Designing a nanobody against a YorD domain protein

An aspartate stands out among the mostly hydrophobic residues of one loop in the target, a bacteriophage SP-beta YorD domain-containing protein from Schleiferilactobacillus. The starting nanobody (VHH) covers this loop and the neighboring strands. All structures and outcomes here are computed, not measured: effects on binding are predictions from scoring modelled interfaces.

Target sequence: MADTTSTTPQDGTFKQVFMTYQSQQKDGNFYTVYYVPQDAVVDYPVVADPIPDEIKDKVVKYNGVLGKWEDSGVDPNTAEIIALKAQNAALTKQLAMSSATLVATQKTVAQANQAIAALTKQLAAVSKPETTTNTTKEGN

Starting nanobody: QVQLQESGGGLVQAGGSLRLSCAVSGISISILNMYWYRQAPGKQRELVAIIFRSGSLLYADSAKGRFTISRDNTKNTVYLQMDNLKPEDTAVYYCNAVRGLLDYWGQGTQVTVSS

Backbone model:
């Protein structure tokens, strides 16, 4: 029951609330947790009611008519699959963005290498001070 | 009798800004919790921000640091300032007002962010 005594959060400036939904969200839940200032006056669909311990292992949904949390009847494994599918879609999008960035970076590196090669040829021409028929296209 | 009318949407380039307005008639916004939602085509409607009647604010993660909800009780109007807009912010934005069993919706305003 007791928390350890040392760093017990005694900051009462924020409270946990739930934004409740009647449709299952991308994470498989019917709610999102937020923290709001203590003085916020919440109304359904935002609720401050804690999820009861006896159903906290279930996929819970808030019943706005009865004013209480209840078991949604959704299988927790099904909710997890929904959440994993959403995560996979987000990761696929991030991978596509990272791949596009890599391609752009590779192009920039190629352009930098070309500039370095051109400067190397120019430095070589300065150390050979009079050639006007310089064919330095084949730089080393 | 109660009406919520959104305005201020439109086409804007990525990185740009827009300010949405929700003008309310028939009821004082000072007694309401006011919400902004958005819905992209083929997607579920999602919360953007709340201004509670106490004046306290709540932002969804997608909005934090870029969007600001505010209100002007003398104009009976709620605002959503949207900065640093991204193509994924493209959606119809809806204003919603709630007090107990009272639940009012606007018709929405389109925001399109080009890349």
């Amino acid at each position: 029951m007791a928390d350890t005594t040392s760093t017990t959060p005694q900051d009462g400036t924020f409270k946990q609330v739930f934004m409740t939904y009647q449709s299952q969200q991308k994470d498989g839940n019917f709610y999102t947790v937020y923290y709001v200032p203590q003085d916020a006056v919440v109304d359904y669909p935002v609720v401050a009611d804690p999820i009861p311990d006896e159903i906290k292992d279930k996929v819970v949904k808030y019943n706005g008519v009865l004013g209480k949390w209840e078991d949604s009847g959704v299988d927790p494994n099904t909710a997890e699959i929904i959440a994993l599918k959403a995560q996979n879609a987000a990761l696929t999008k991030q991978l596509a963005m990272s791949s596009a960035t890599l391609v752009a970076t590779q192009k920039t590196v190629a352009q930098a290498n070309q500039a370095i090669a051109a400067l190397t040829k120019q430095l070589a021409a300065v150390s050979k001070p009079e050639t006007t028929t310089n064919t330095t296209k084949e730089g080393n | 009798q109660v009406q919520l009318q959104e305005s201020g949407g439109g086409l804007v380039q990525a990185g740009g800004s827009l300010r949405l307005s929700c003008a309310v008639s028939g009821i004082s916004i000072s007694i309401l919790n006011m919400y902004w939602y958005r819905q992209a085509p083929g997607k579920q409607r999602e919360l953007v921000a709340i201004i509670f009647r106490s004046g306290s604010l709540l932002y969804a993660d997608s909005a934090k640091g870029r969007f600001t909800i505010s209100r002007d009780n003398t104009k009976n109007t709620v605002y959503l300032q949207m900065d640093n807009l991204k193509p994924e912010d493209t959606a119809v934005y809806y204003c919603n007002a709630v007090r107990g069993l009272l639940d009012y919706w606007g018709q929405g305003t389109q925001v399109t962010v080009s890349s």

Numbering is sequential along each chain and follows no antibody scheme. The aspartate is target D43, and the strands contribute target V17, M19, Y34 and V36. Each round makes one mutation in the running best nanobody.

Round 1. Q: Binder S56, in CDR2, lies against target P37 and A40 and hydrogen bonds to target D39. What does S56K do? A: It is predicted to be strongly deleterious, and the starting design remains the running best. The variant cannot be placed reliably on the target. A lysine near an aspartate looks attractive, but its long chain may not fit where serine sits close to the loop.

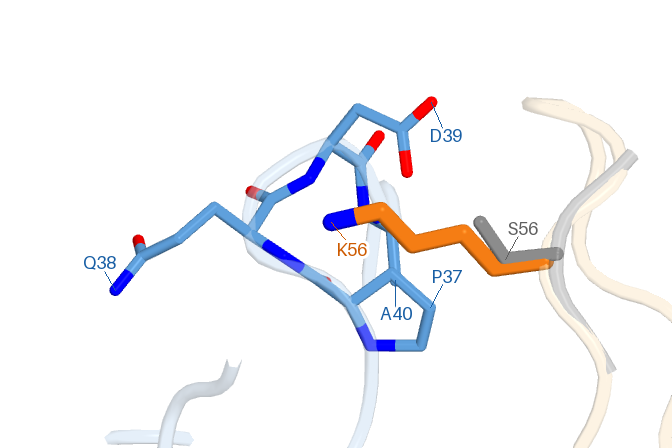
S56K laid onto the earlier pose, with the old side chain gray, the new one orange, and target P37, Q38, D39 and A40 blue. In every panel, a dashed line is a polar contact in that particular model; the text counts only contacts that most of the models share.

Round 2. Q: S56R replaces the same serine, which touches target P37, D39 and A40. How does arginine fare? A: This mutation is also predicted to be strongly deleterious, so serine stays. No dependable binding arrangement emerges. Arginine offers more hydrogen-bond donors than lysine, but its size probably poses the same difficulty.

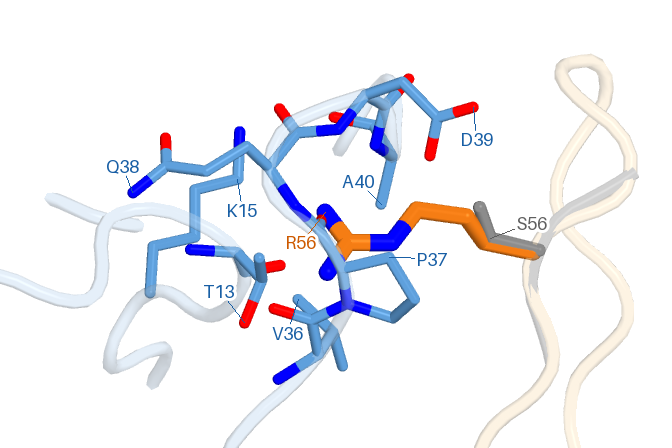
S56R laid onto the earlier pose, with target T13, K15 and V36 through A40.

Round 3. Q: Binder N33, in CDR1, hydrogen bonds to the backbone of target V41. What follows from N33H? A: Histidine is predicted to be strongly deleterious and is dropped. The complex is too uncertain to assign new contacts. Although histidine can hydrogen bond, its ring may be too bulky this near the loop.

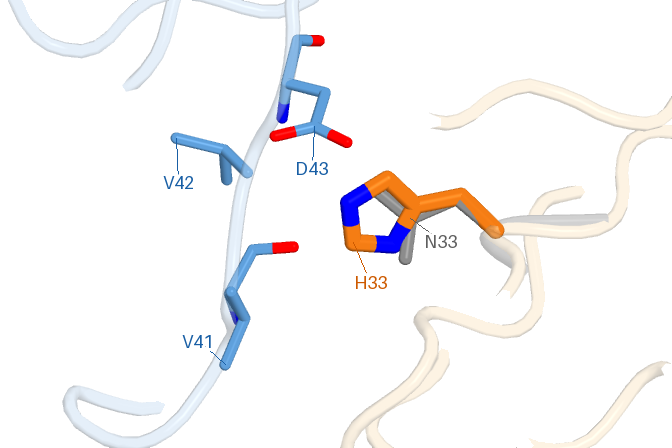
N33H laid onto the earlier pose, beside target V41, V42 and D43.

Round 4. Q: Binder S54, in CDR2, hydrogen bonds to the backbone of target D39. What happens when S54A removes its hydroxyl? A: The mutation is predicted to be beneficial and enters the running best. A54 rests against target V41, and the nanobody shifts. Binder S56 gains a hydrogen bond to the backbone of target V41, while binder N33 loses its own and settles against target D43. Binder Q44 meets target K26, whereas binder Y35 and Y37 lose contact with target V46 and M19, respectively. A methyl group suits a valine neighbor, though the gain may owe as much to the repositioning.

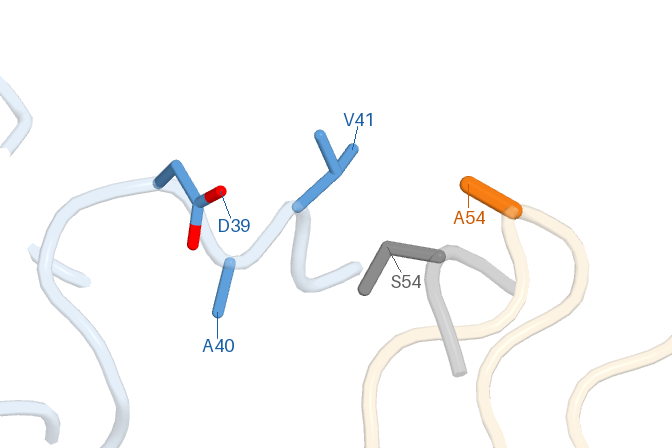
S54A with target D39, A40 and V41.

Round 5. Q: Binder R53, in CDR2, forms a salt bridge with target D43. What is the effect of R53K? A: It is predicted to be strongly deleterious, and arginine is kept. Lysine still makes the salt bridge, so the contacts do not explain the drop.

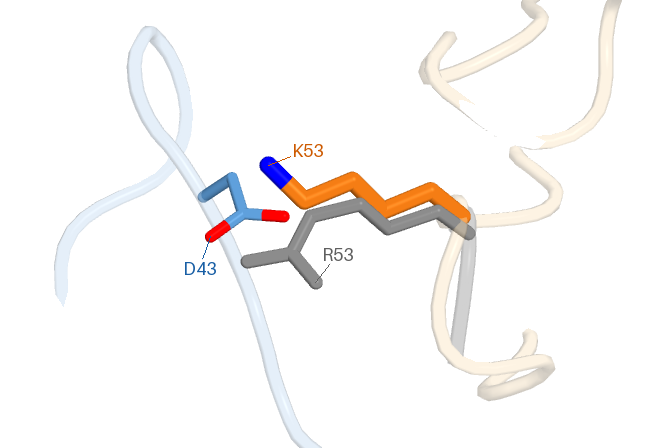
R53K beside target D43.

Round 6. Q: Binder V98, in CDR3, only grazes target P45. How does V98R compare? A: It is predicted to be deleterious and is left behind. R98 lies against target P45 and hydrogen bonds to the backbone of target Y44, but binder Y35 loses its contact with target M19. That loss may outweigh what the arginine adds.

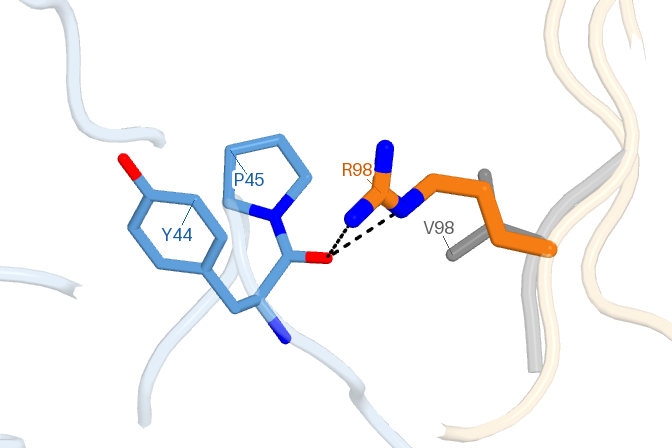
V98R with target Y44 and P45, the old binder laid onto the new pose.

Round 7. Q: Binder F52, in CDR2, nestles against target V42 and V46. What does F52W bring? A: Tryptophan is predicted to be strongly deleterious, so F52 remains. The variant has no trustworthy placement. The space by the two valines plausibly accommodates a phenyl ring but not the larger indole.

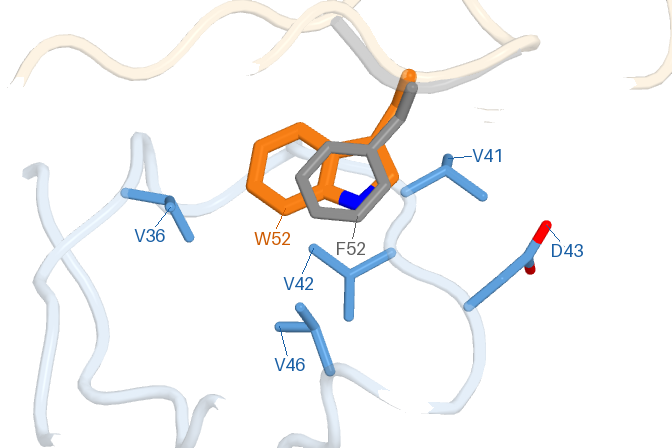
F52W among target V36, V41, V42, D43 and V46.

Round 8. Q: Binder L57, in CDR2, makes glancing contact with target V36. Does L57I matter? A: It is predicted to be deleterious, leaving the running best unchanged. I57 has no consistent contact with the target. So faint a lost contact explains little, though branching nearer the backbone might disturb the shape of CDR2.

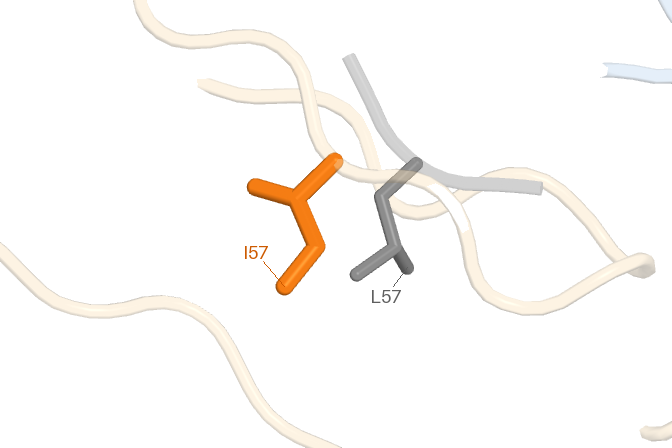
L57I, with no target residue near enough to be drawn.

Round 9. Q: Binder S56 now touches target A40 and hydrogen bonds to the backbone of target V41. What comes of S56Y? A: The change is predicted to be strongly deleterious and is discarded. The modelled complex becomes unreliable. Tyrosine keeps a hydroxyl, but at the far end of a large ring, where it probably cannot reproduce serine's close backbone bond.

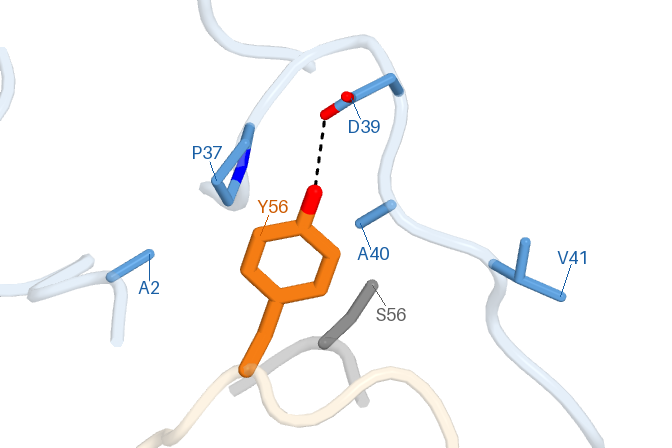
S56Y with target A2, P37, D39, A40 and V41.

Round 10. Q: Binder Y35, in CDR1, leans on target M19. How does the design respond to Y35A? A: The mutation is predicted to be strongly deleterious, and tyrosine is retained. No convincing placement is found. Aromatic rings pair well with methionine, and alanine likely leaves a gap over this hydrophobic surface.

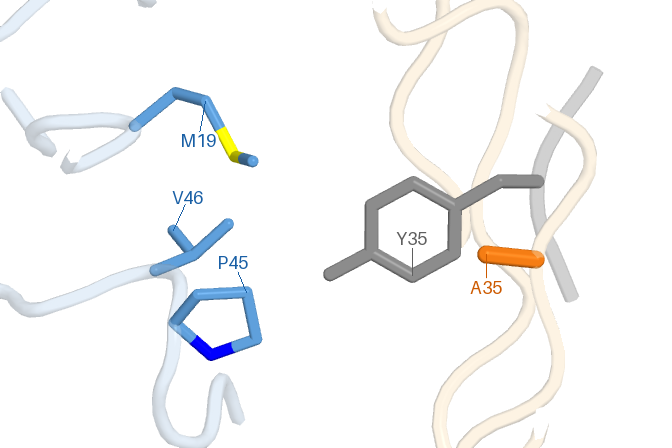
Y35A with target M19, P45 and V46.

Round 11. Q: Binder N33 now presses against target D43 and hydrogen bonds to it. What does N33S do? A: It is predicted to be beneficial and joins S54A in the running best. S33 keeps the hydrogen bond without the packing. Binder F52 now touches target D43, binder R53 adds a backbone hydrogen bond to that aspartate, and binder L101 reaches target Y44. The shorter donor seems to let its neighbors close around the loop.

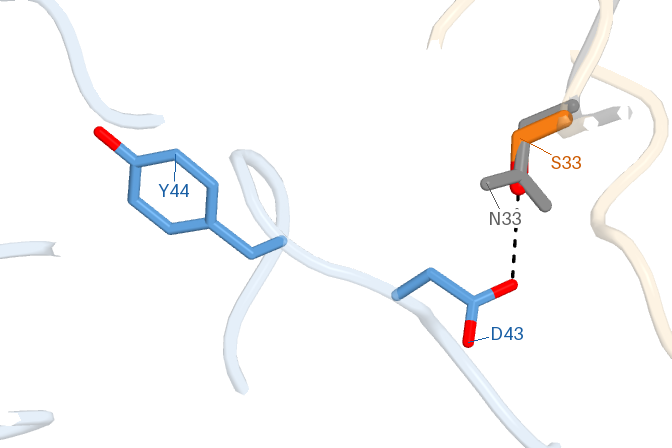
N33S beside target D43 and Y44.

Round 12. Q: Binder S33 hydrogen bonds to target D43. What results from S33P? A: Proline is predicted to be deleterious, so S33 is carried forward. P33 touches target D43 but cannot donate a hydrogen bond. This suggests that the position needs a polar partner for the aspartate as well as compactness.

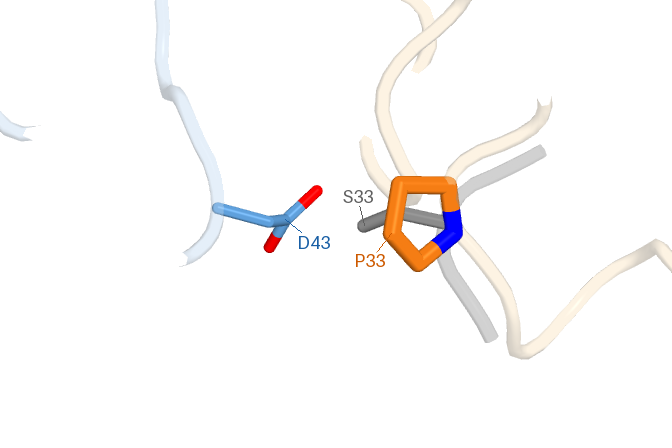
S33P next to target D43.

Round 13. Q: Binder L58, in CDR2, lies across the target strand residues Y34 and V36. How does L58I fare? A: It is predicted to be deleterious and is not adopted. Isoleucine touches the same two residues, so the contacts alone give no reason. Its different branching may fit them less snugly.

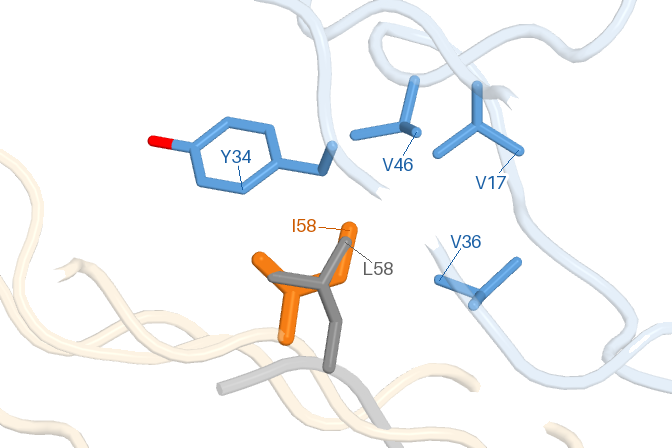
L58I with target V17, Y34, V36 and V46.

Round 14. Q: Binder S56 still contacts target A40 and hydrogen bonds to the backbone of target V41. What happens with S56W? A: Tryptophan is predicted to be deleterious, and serine stays. W56 spreads over target P37, D39, A40 and V41 without making the hydrogen bond. Target D43 also loses its packing with binder F52 and its backbone bond from binder R53. The broader contact apparently fails to repay those losses.

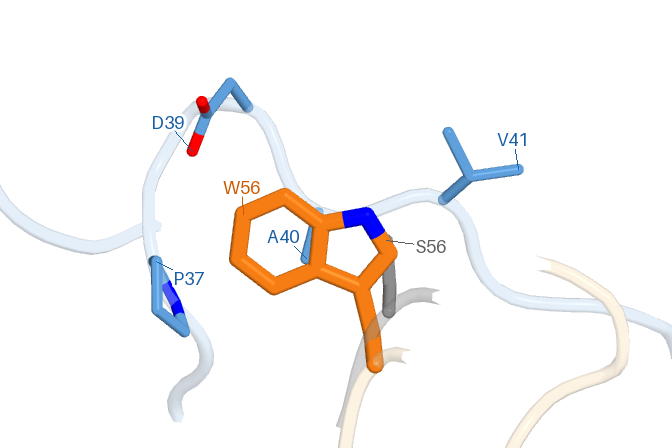
S56W with target P37, D39, A40 and V41.

Round 15. Q: Binder R53 engages target D43 through a salt bridge, packing and a backbone hydrogen bond. What is the effect of R53Q? A: It is predicted to be neutral, and the running best keeps arginine. Q53 only brushes target D43, and binder F52 loses its contact with that residue. The salt bridge therefore appears dispensable in this design. The contacts do not explain why glutamine is tolerated when lysine, tried before N33S, is not.

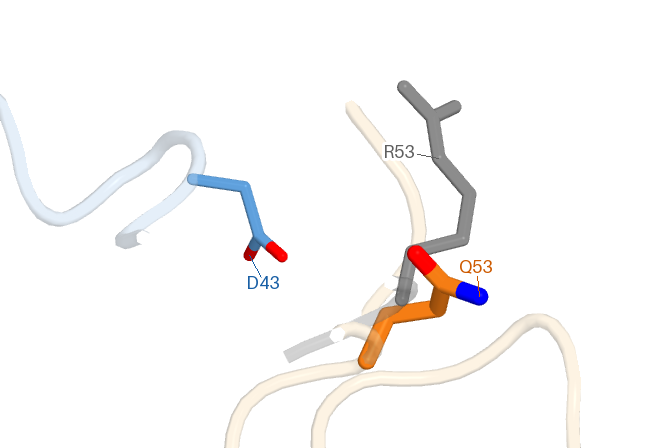
R53Q beside target D43.

Round 16. Q: Binder A54 sits against target V41. How does A54Y compare? A: This mutation is predicted to be deleterious, so alanine remains. Y54 still meets target V41, but binder R53 loses its backbone hydrogen bond to target D43. The ring finds no new partner and may nudge the adjacent backbone out of place.

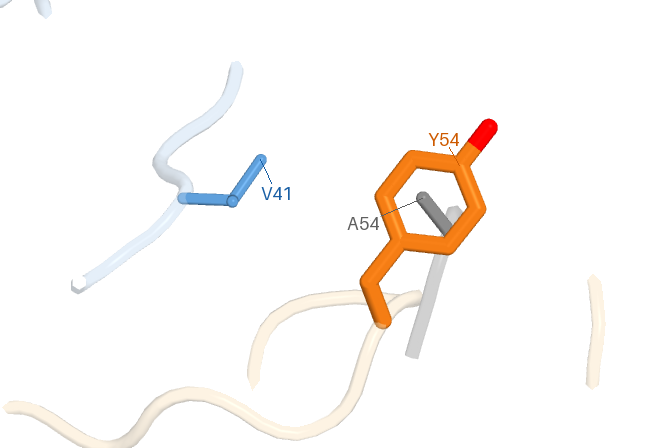
A54Y next to target V41.

Round 17. Q: Binder L58 covers target Y34 and V36. What follows from L58A? A: Alanine is predicted to be strongly deleterious, and leucine is kept. The nanobody's position becomes uncertain. Together with L58I, this suggests that the hydrophobic strand surface calls for both the reach and the shape of leucine.

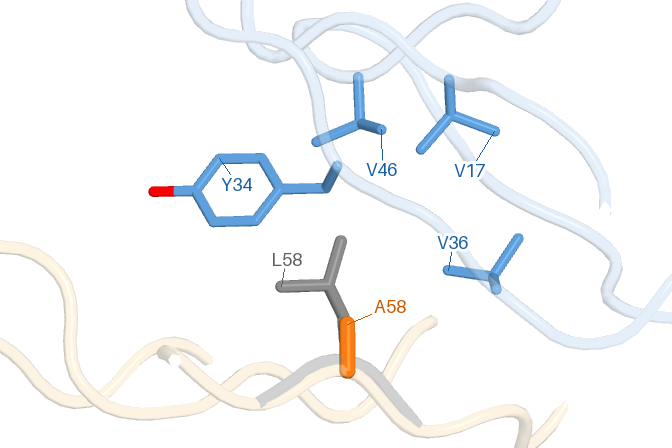
L58A laid onto the earlier pose, with target V17, Y34, V36 and V46.

Round 18. Q: Binder Y35 now rests on target M19 and P45. What does Y35Q do? A: It is predicted to be deleterious and is set aside. Q35 scarcely reaches target M19, and binder S33 loses its hydrogen bond to target D43. A flexible polar chain is probably a poor substitute for a flat ring on these nonpolar residues.

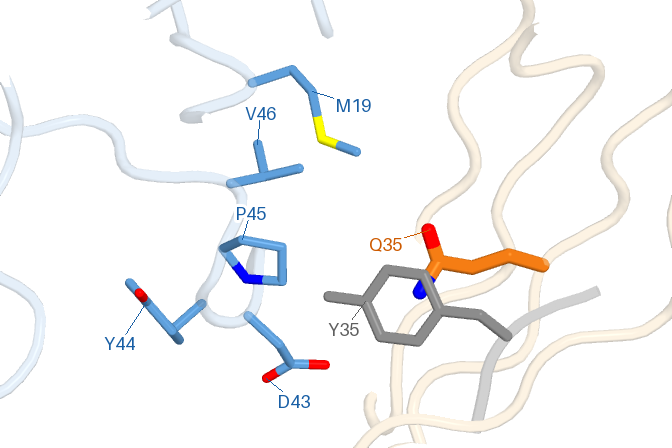
Y35Q with target M19, D43, Y44, P45 and V46.

The best design overall carries N33S and S54A. Together they are predicted to be strongly beneficial relative to the start, with moderate confidence in the modelled interface.

Final nanobody: QVQLQESGGGLVQAGGSLRLSCAVSGISISILSMYWYRQAPGKQRELVAIIFRAGSLLYADSAKGRFTISRDNTKNTVYLQMDNLKPEDTAVYYCNAVRGLLDYWGQGTQVTVSS

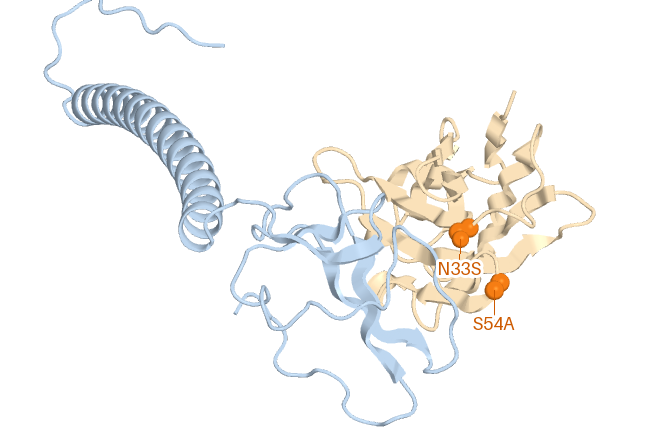
The whole final complex, with the target pale blue, the binder pale orange, and the side chains changed by N33S and S54A as orange spheres.

For this target, the predictions favor well-fitted hydrophobic side chains at three binder positions: aromatic Y35 on target M19 and P45, F52 on target V42 and V46, and L58 on target Y34 and V36. Along the target loop they favor small binder residues: S33 as a hydrogen-bond donor to target D43, nonpolar A54 against target V41, and S56 bonding to that valine's backbone. Binder R53 pairs with target D43, although glutamine is predicted to serve about as well.

The predictions argue against bulk at binder positions 33, 54 and 56, proline at 33, a larger ring at 52, and smaller side chains at 35 or 58. They also disfavor lysine at 53, isoleucine at 57 or 58, and arginine at 98. Above all, they favor preserving the close fit around target D43 and M19 over adding contacts at its expense.